# Nanobody design against a Leptospira PF08922 domain protein

Target, a PF08922 domain protein from Leptospira: MNSVTIQFQATVWIYPGKGGWHFLTLPVKISKEIRTILDKTHRSWGMIPVLAKIGITSWNTSIFPEKNSIKYVLPLKANVRKKEKITVNQKVRVSITIQF

Starting nanobody, numbered sequentially along the chain: EVQLVESGGGLVQPGGSLRLSCAASGFTFDDFDFIHWVRRAPGKGEELVARILILNGSTYYADSVKGRFTISADISKNTAYLQMNSLRVEDTAVYYCARRGFDPDGPDGGPTRVHWGQGTLVTVSS

Modelled complex:
Amino acid sequence: MNSVTIQFQATVWIYPGKGGWHFLTLPVKISKEIRTILDKTHRSWGMIPVLAKIGITSWNTSIFPEKNSIKYVLPLKANVRKKEKITVNQKVRVSITIQF
Amino acid sequence: EVQLVESGGGLVQPGGSLRLSCAASGFTFDDFDFIHWVRRAPGKGEELVARILILNGSTYYADSVKGRFTISADISKNTAYLQMNSLRVEDTAVYYCARRGFDPDGPDGGPTRVHWGQGTLVTVSS
């Protein structure tokens, strides 16, 4: 079983639709690396499952493609934001682990 | 009961157009849903034709259909569409709609299982 762990920093933003979802946008370089790895596999069904970690909190989630971009976005669910005291416009360090 | 029902298939001449529909029942399309169109031609395996993410409208198209096919969704009608233009004989296949969702608060915190429709036949022949 293969996996890759990637770390990055990103600024929290709020999706302007329903639900008030908070997201991090993965940097272009990291997004390109992920696409290269997964172009050789077809298992994602559009979303890519990841194990995410911020601070001491880890959770299972997925990254999703951004429209008109090669970038991915990572949703930040409410209980993670509460535990790690994350608010909009905050710059956070996050790691994601992808199994392939 | 989650169901996807495809419609709009039929016989069409090369160069023609068809619009396939995929109506969902038993659930409402949600932001994290991906809707796929997959086709199976005689003697061939499955080919992912197009995919759309409801959240932001992000799309993917197979190289064989780019510029000719357009996937879309109308959330108010709980229906996804595949507009097929400039049809070719090699587009002949059974076309299936498939949905995969994501439940961030579910026990696994991740992707749902894939739900398939029954398929609709598209025949392109002169």
């Amino acid at each position: 079983m293969n996996s890759v762990t990637i770390q990055f920093q990103a600024t929290v933003w709020i999706y302007p639709g329903k639900g008030g979802w908070h997201f991090l946008t993965l940097p272009v370089k990291i997004s390109k690396e992920i696409r290269t790895i997964l172009d050789k596999t077809h298992r994602s069904w559009g979303m890519i499952p990841v194990l995410a970690k911020i601070g001491i909190t880890s959770w299972n989630t997925s990254i999703f493609p951004e429209k008109n971009s090669i970038k991915y976005v990572l949703p930040l669910k409410a209980n993670v934001r509460k535990k790690e005291k994350i608010t909009v416009n905050q710059k956070v360090r996050v790691s994601i682990t992808i199994q392939f | 009961e989650v169901q996807l029902v495809e419609s709009g298939g039929g016989l069409v001449q090369p160069g023609g157009s068809l619009r396939l529909s995929c109506a969902a029942s038993g659930f409402t399309f949600d932001d994290f849903d991906f809707i796929h169109w997959v086709r199976r031609a005689p003697g061939k395996g499955e080919e992912l034709v197009a995919r759309i993410l409801i959240l932001n409208g992000s799309t993917y198209y197979a190289d064989s259909v780019k510029g000719r096919f357009t996937i879309s969704a109308d959330i108010s009608k709980n229906t996804a569409y595949l507009q097929m233009n400039s049809l070719r004989v090699e587009d002949t296949a059974v076309y299936y709609c498939a949905r995969r969702g994501f439940d961030p608060d579910g026990p696994d915190g991740g992707p749902t299982r894939v739900h398939w429709g029954q398929g609709t036949l598209v025949t392109v022949s002169s």

Every structure and binding effect described here is a computational prediction rather than a measurement.

## The target's aromatic patch

Round 1. Binder F32 rests against target W21, F23 and F64, binder R100 against target W45, and binder D108 grazes target N60. What are F32N, R100V and D108H together likely to do to binding?

Prediction: Likely diminish it, so the starting design remains the incumbent. No reliable binding arrangement emerges. Losing an aromatic ring from an aromatic patch is one plausible cause.

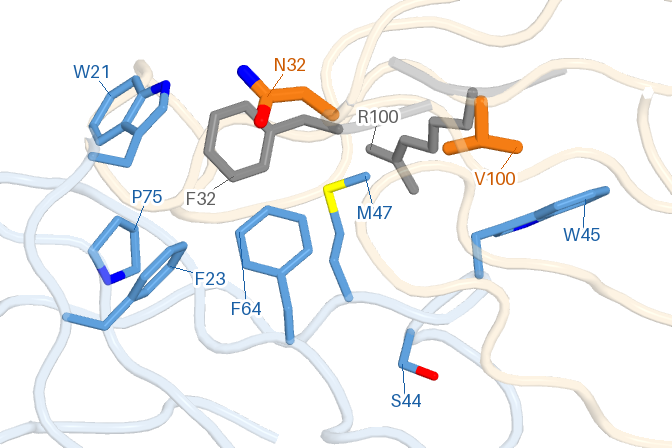
F32N and R100V overlaid on the earlier pose near target W21, F23, W45 and F64, with old side chains gray, new ones orange and target residues blue. Dashes in these pictures mark polar contacts in a single prediction; a bond that most other predictions lack is treated as absent in the text.

Round 2. Binder D33 has no steady contact, while N56 touches target K67 and hydrogen-bonds to the target's P65 backbone. Were the binder to carry D33V and N56F, how would it fare?

Prediction: Likely better than the incumbent, and both replacements are kept. Binder V33 still has no steady partner, but F56 lies against target W13, Y15, F23 and V73. Covering this hydrophobic surface probably outweighs the lost hydrogen bond.

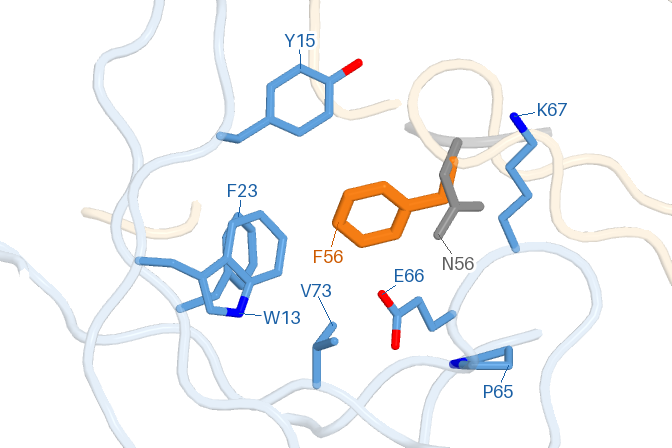
N56F with target W13, Y15, F23 and V73.

Round 3. Binder L55 touches target Y15 and W21, with a backbone hydrogen bond to Y15. Binder T59 has no steady partner, and R100 now meets target M47. Is combining L55Y, T59K and R100E bad news for binding?

Prediction: Yes, very bad news, and the complex cannot be modelled with confidence. Tyrosine may crowd the aromatic patch, and the charge reversal at binder position 100 may also hurt.

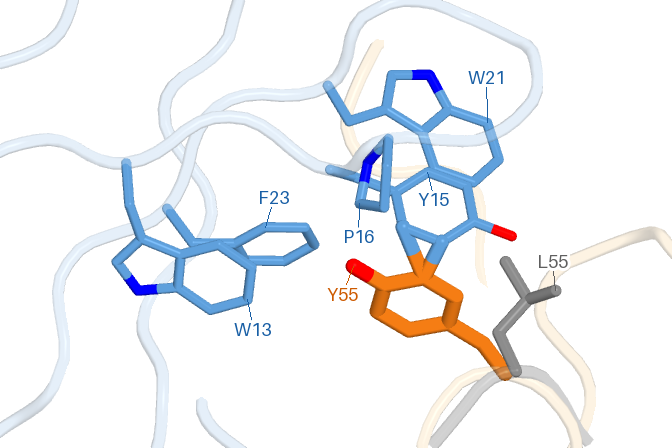
L55Y with target Y15, W21 and F23.

Round 4. Binder L55 sits against target Y15 and W21, while binder D108 touches target N60 and forms a salt bridge with target K77. How does binding shift, if at all, with L55F and D108L?

Prediction: It shifts sharply downward. Binder F55 contacts target Y15 and F23 but gives up W21 and the hydrogen bond. Binder L108 holds no steady contact, and the salt bridge from binder D105 to target R81 also disappears. Lost charge pairing and a poorly fitting ring could both contribute.

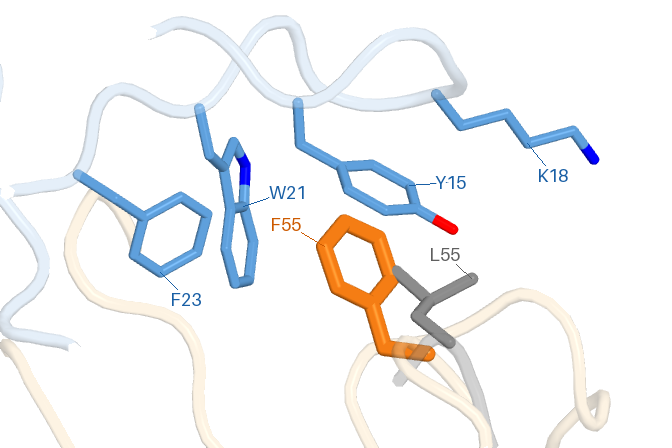
L55F with target Y15, W21 and F23.

Round 5. In CDR3, binder P104 leans on target W21, and binder G109 brushes target N60. What's the binding verdict on P104G with G109T?

Prediction: Unfavorable, with much weaker binding and no dependable pose. Glycine may loosen a loop that proline stiffens, while threonine may not suit the backbone shape at binder position 109.

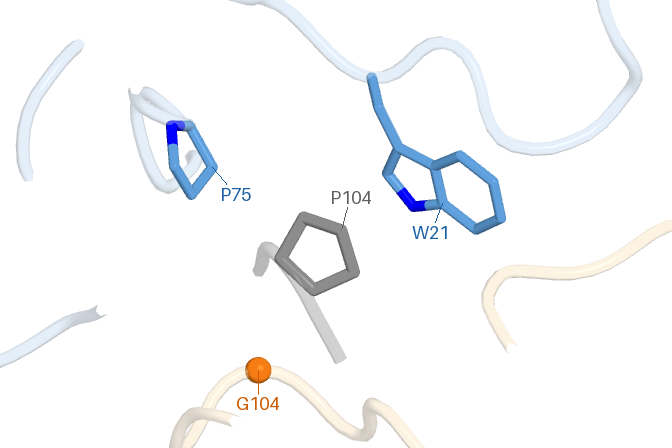
P104G overlaid on the earlier pose near target W21 and P75.

## The CDR1 and CDR2 contacts

Round 6. Binder F34 covers target G46, M47 and F64, and binder F56 covers target W13, Y15, F23 and V73. Does a variant with F34N and F56N gain or lose affinity?

Prediction: It loses a great deal, and its placement is uncertain. Small polar amides probably cannot stand in for rings on these largely nonpolar surfaces.

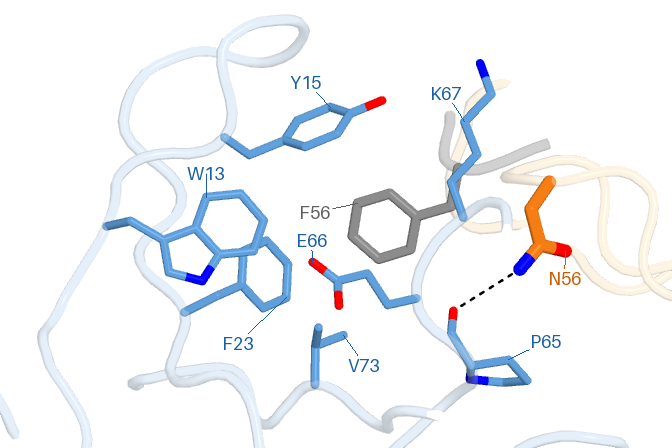
F56N with target W13, Y15, F23 and V73.

Round 7. Binder D30 forms a salt bridge with target K18, binder L55 meets target Y15 and W21, and binder P107 skims target K77. What are D30T, L55I and P107R likely to do to binding?

Prediction: Likely enhance it, and this variant becomes the incumbent. Binder I55 retains both aromatic partners without the backbone hydrogen bond. Binder T30 and R107 only graze target W21 and K77, respectively. These contacts do not explain the gain.

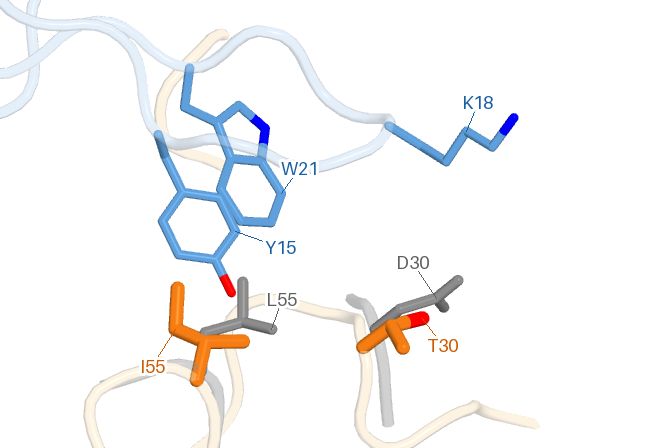
L55I and D30T with target Y15, K18 and W21.

Round 8. Binder I55 and F56 lie on the aromatic patch around target Y15, and binder S58 hydrogen-bonds to the backbone of target P65 and K67. With I55F, F56N and S58L, how would the binder fare?

Prediction: Likely far worse than the incumbent, with no trustworthy model of the complex. Leucine lacks serine's hydroxyl, and a ring at binder position 55 apparently fails to make up for the losses at 56 and 58.

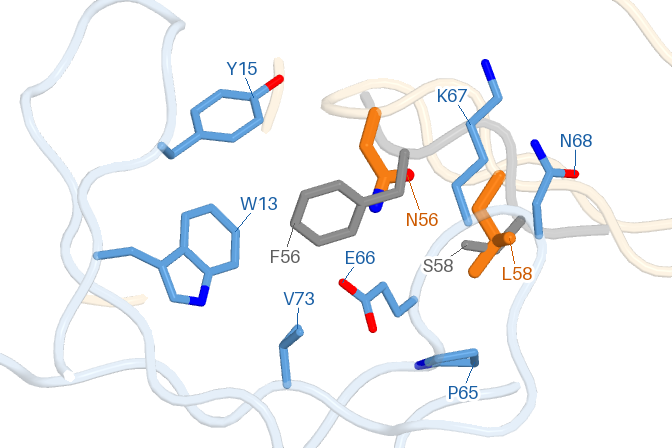
F56N and S58L with target W13, Y15, P65 and K67.

Round 9. Binder R51 lies along target W45 and G46 and hydrogen-bonds to the target's S44 backbone. Binder S58 bonds to target P65 and K67, and binder R107 brushes target K77. Are R51Q, S58D and R107Q bad news for binding?

Prediction: Yes, severely so, and the pose is unresolved. Aspartate cannot donate a hydrogen bond as serine does, and glutamine may lack the reach of binder R51.

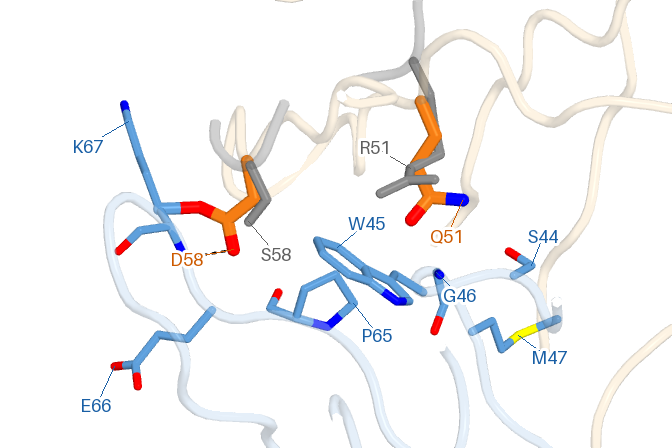
S58D and R51Q with target S44, W45, P65 and K67.

Round 10. Target W21 is touched lightly by binder D31 and more fully by binder P104, while binder R100 rests on target W45 and M47. Which way, if any, does binding shift with D31R, R100Y and P104A?

Prediction: Steeply downward. Without a reliable pose the cause is unclear, though a looser CDR3 or a positive charge near target K18 could contribute.

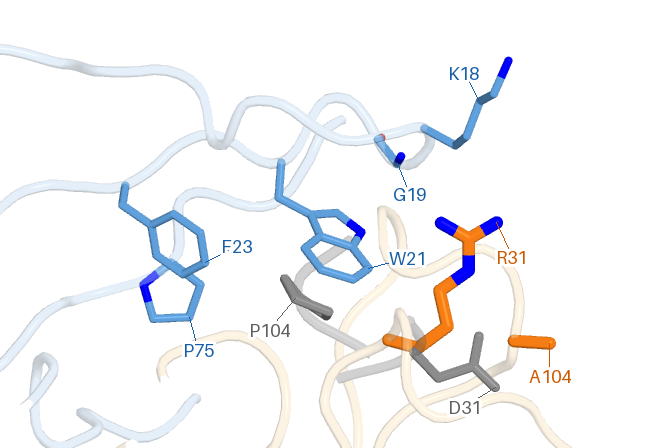
P104A and D31R overlaid on the earlier pose near target K18 and W21.

Round 11. Binder F34 contacts target G46, M47 and F64, and binder I55 contacts target Y15 and W21. What's the verdict on F34M with I55Y?

Prediction: Strongly unfavorable for binding, with no settled arrangement on the target. Every variant with an aromatic ring at binder position 55 has fared poorly, which suggests a shape mismatch, although none tests it alone.

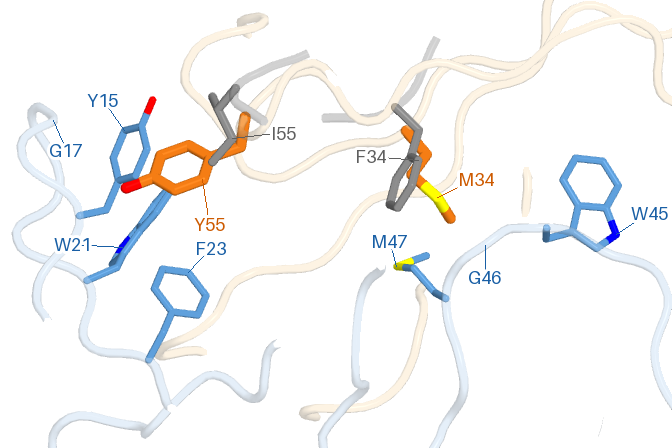
F34M and I55Y with target Y15, W21, G46 and M47.

Round 12. Binder F34 sits on target G46, M47 and F64. Binder L53 also touches target F64, while binder T59 has no steady contact. Does combining F34M, L53I and T59K gain or lose affinity?

Prediction: It gains affinity, and all three replacements carry forward. Binder M34 keeps the same partners, I53 adds target G46 and P65, and binder K59 remains unengaged. Binder H36 gains a hydrogen bond to the target's W45 backbone, though binder F56 loses target W13 and Y15. A closer hydrophobic fit may explain the gain, which also points to I55Y as the likelier problem in round 11.

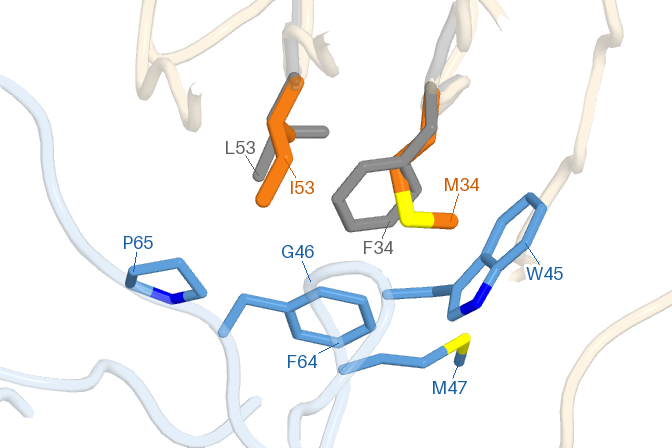
F34M and L53I with target G46, M47, F64 and P65.

Round 13. Binder F32 nestles among target W21, F23 and F64, and binder I55 meets target Y15 and W21. What are F32G and I55M likely to do to binding?

Prediction: Likely diminish it greatly. Binder M55 keeps its partners, adding target F23 and a backbone hydrogen bond to target Y15, but binder G32 makes no steady contact. As in round 1, the missing ring is a likely cause.

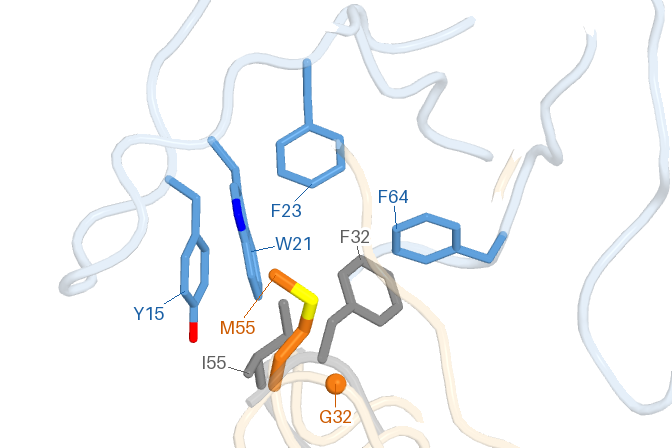
I55M and F32G with target Y15, W21, F23 and F64.

## The target's loops and backbone

Round 14. Binder F56 touches target F23 and V73, and binder S58 bonds to target P65 and K67. The backbone of binder G106 hydrogen-bonds to target K77. How would a binder carrying F56R, S58R and G106L fare?

Prediction: Likely far worse than the incumbent, and it cannot be placed reliably. Long, charged arginines probably suit neither the nonpolar patch nor the close backbone contact, and leucine may distort CDR3.

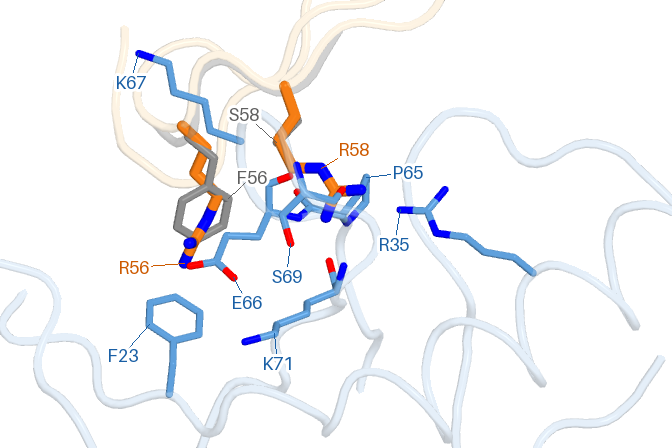
F56R and S58R overlaid on the earlier pose near target F23, P65 and K67.

Round 15. Binder I55 rests on target Y15 and W21, while binder S58 holds the backbone of target P65 and K67. Is I55L with S58N bad news for binding?

Prediction: Yes, it's bad news. Binder L55 keeps both partners and regains its backbone bond to target Y15. Binder N58 still touches target P65 but bonds to the target's E66 backbone instead. Serine may fit this loop better, though undoing L55I could also matter.

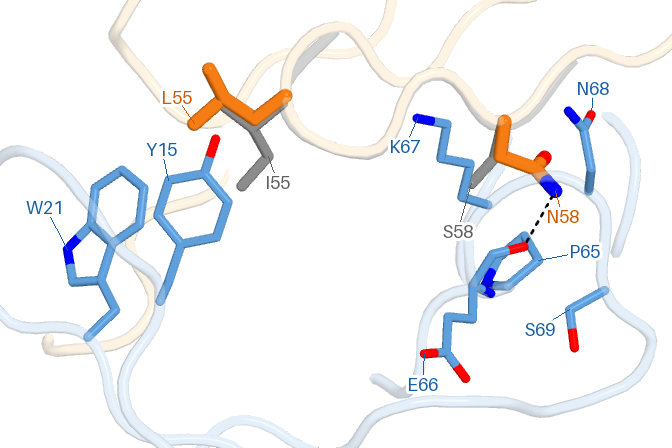
S58N and I55L with target Y15, W21, P65, E66 and K67.

Round 16. Binder M34 lies against target G46, M47 and F64, and binder G109 skims target N60, T61 and S62. How does binding shift, if at all, with M34Q and G109S?

Prediction: It falls sharply, leaving no dependable pose. Glutamine resembles methionine in size, so its polarity may be the trouble, as with asparagine in round 6. Losing the glycine may matter too.

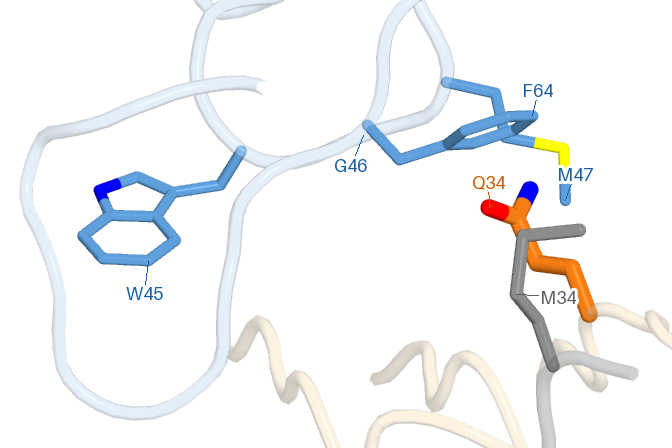
M34Q with target W45, G46, M47 and F64.

## The whole interface

The best design is the incumbent from round 12, carrying D30T, D33V, F34M, L53I, L55I, N56F, T59K and P107R. It is predicted to bind far better than the start, with a confidently modelled interface.

Final sequence: EVQLVESGGGLVQPGGSLRLSCAASGFTFTDFVMIHWVRRAPGKGEELVARIIIIFGSKYYADSVKGRFTISADISKNTAYLQMNSLRVEDTAVYYCARRGFDPDGRDGGPTRVHWGQGTLVTVSS

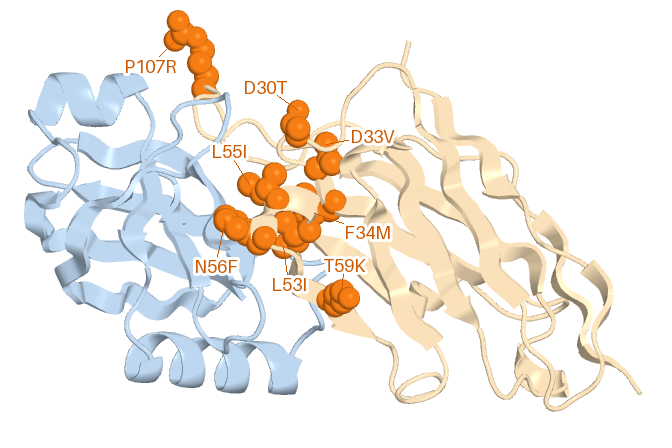
The final complex, with the target pale blue, the binder pale orange and side chains that differ from the start as orange spheres.

The predictions favor a hydrophobic binder surface over target Y15, W21, F23, M47, F64 and V73. On the binder, that means phenylalanine at 32 and 56, a nonpolar residue such as methionine at 34, and isoleucine at 53 and 55, supported by F102 and P104.

Around this core, they favor a small hydrogen-bond donor, serine, at binder position 58. The final model also pairs binder H36 with target W45, binder D31 and D105 with target K18 and R81 respectively, and the CDR3 backbone with target K77.

Because replacements come in groups, each preference is an inference. The predictions favor avoiding aromatic rings at binder position 55, polar residues at 32, 34 and 56, larger or charged residues at 58, and changes to R100, P104, G106, D108 or G109.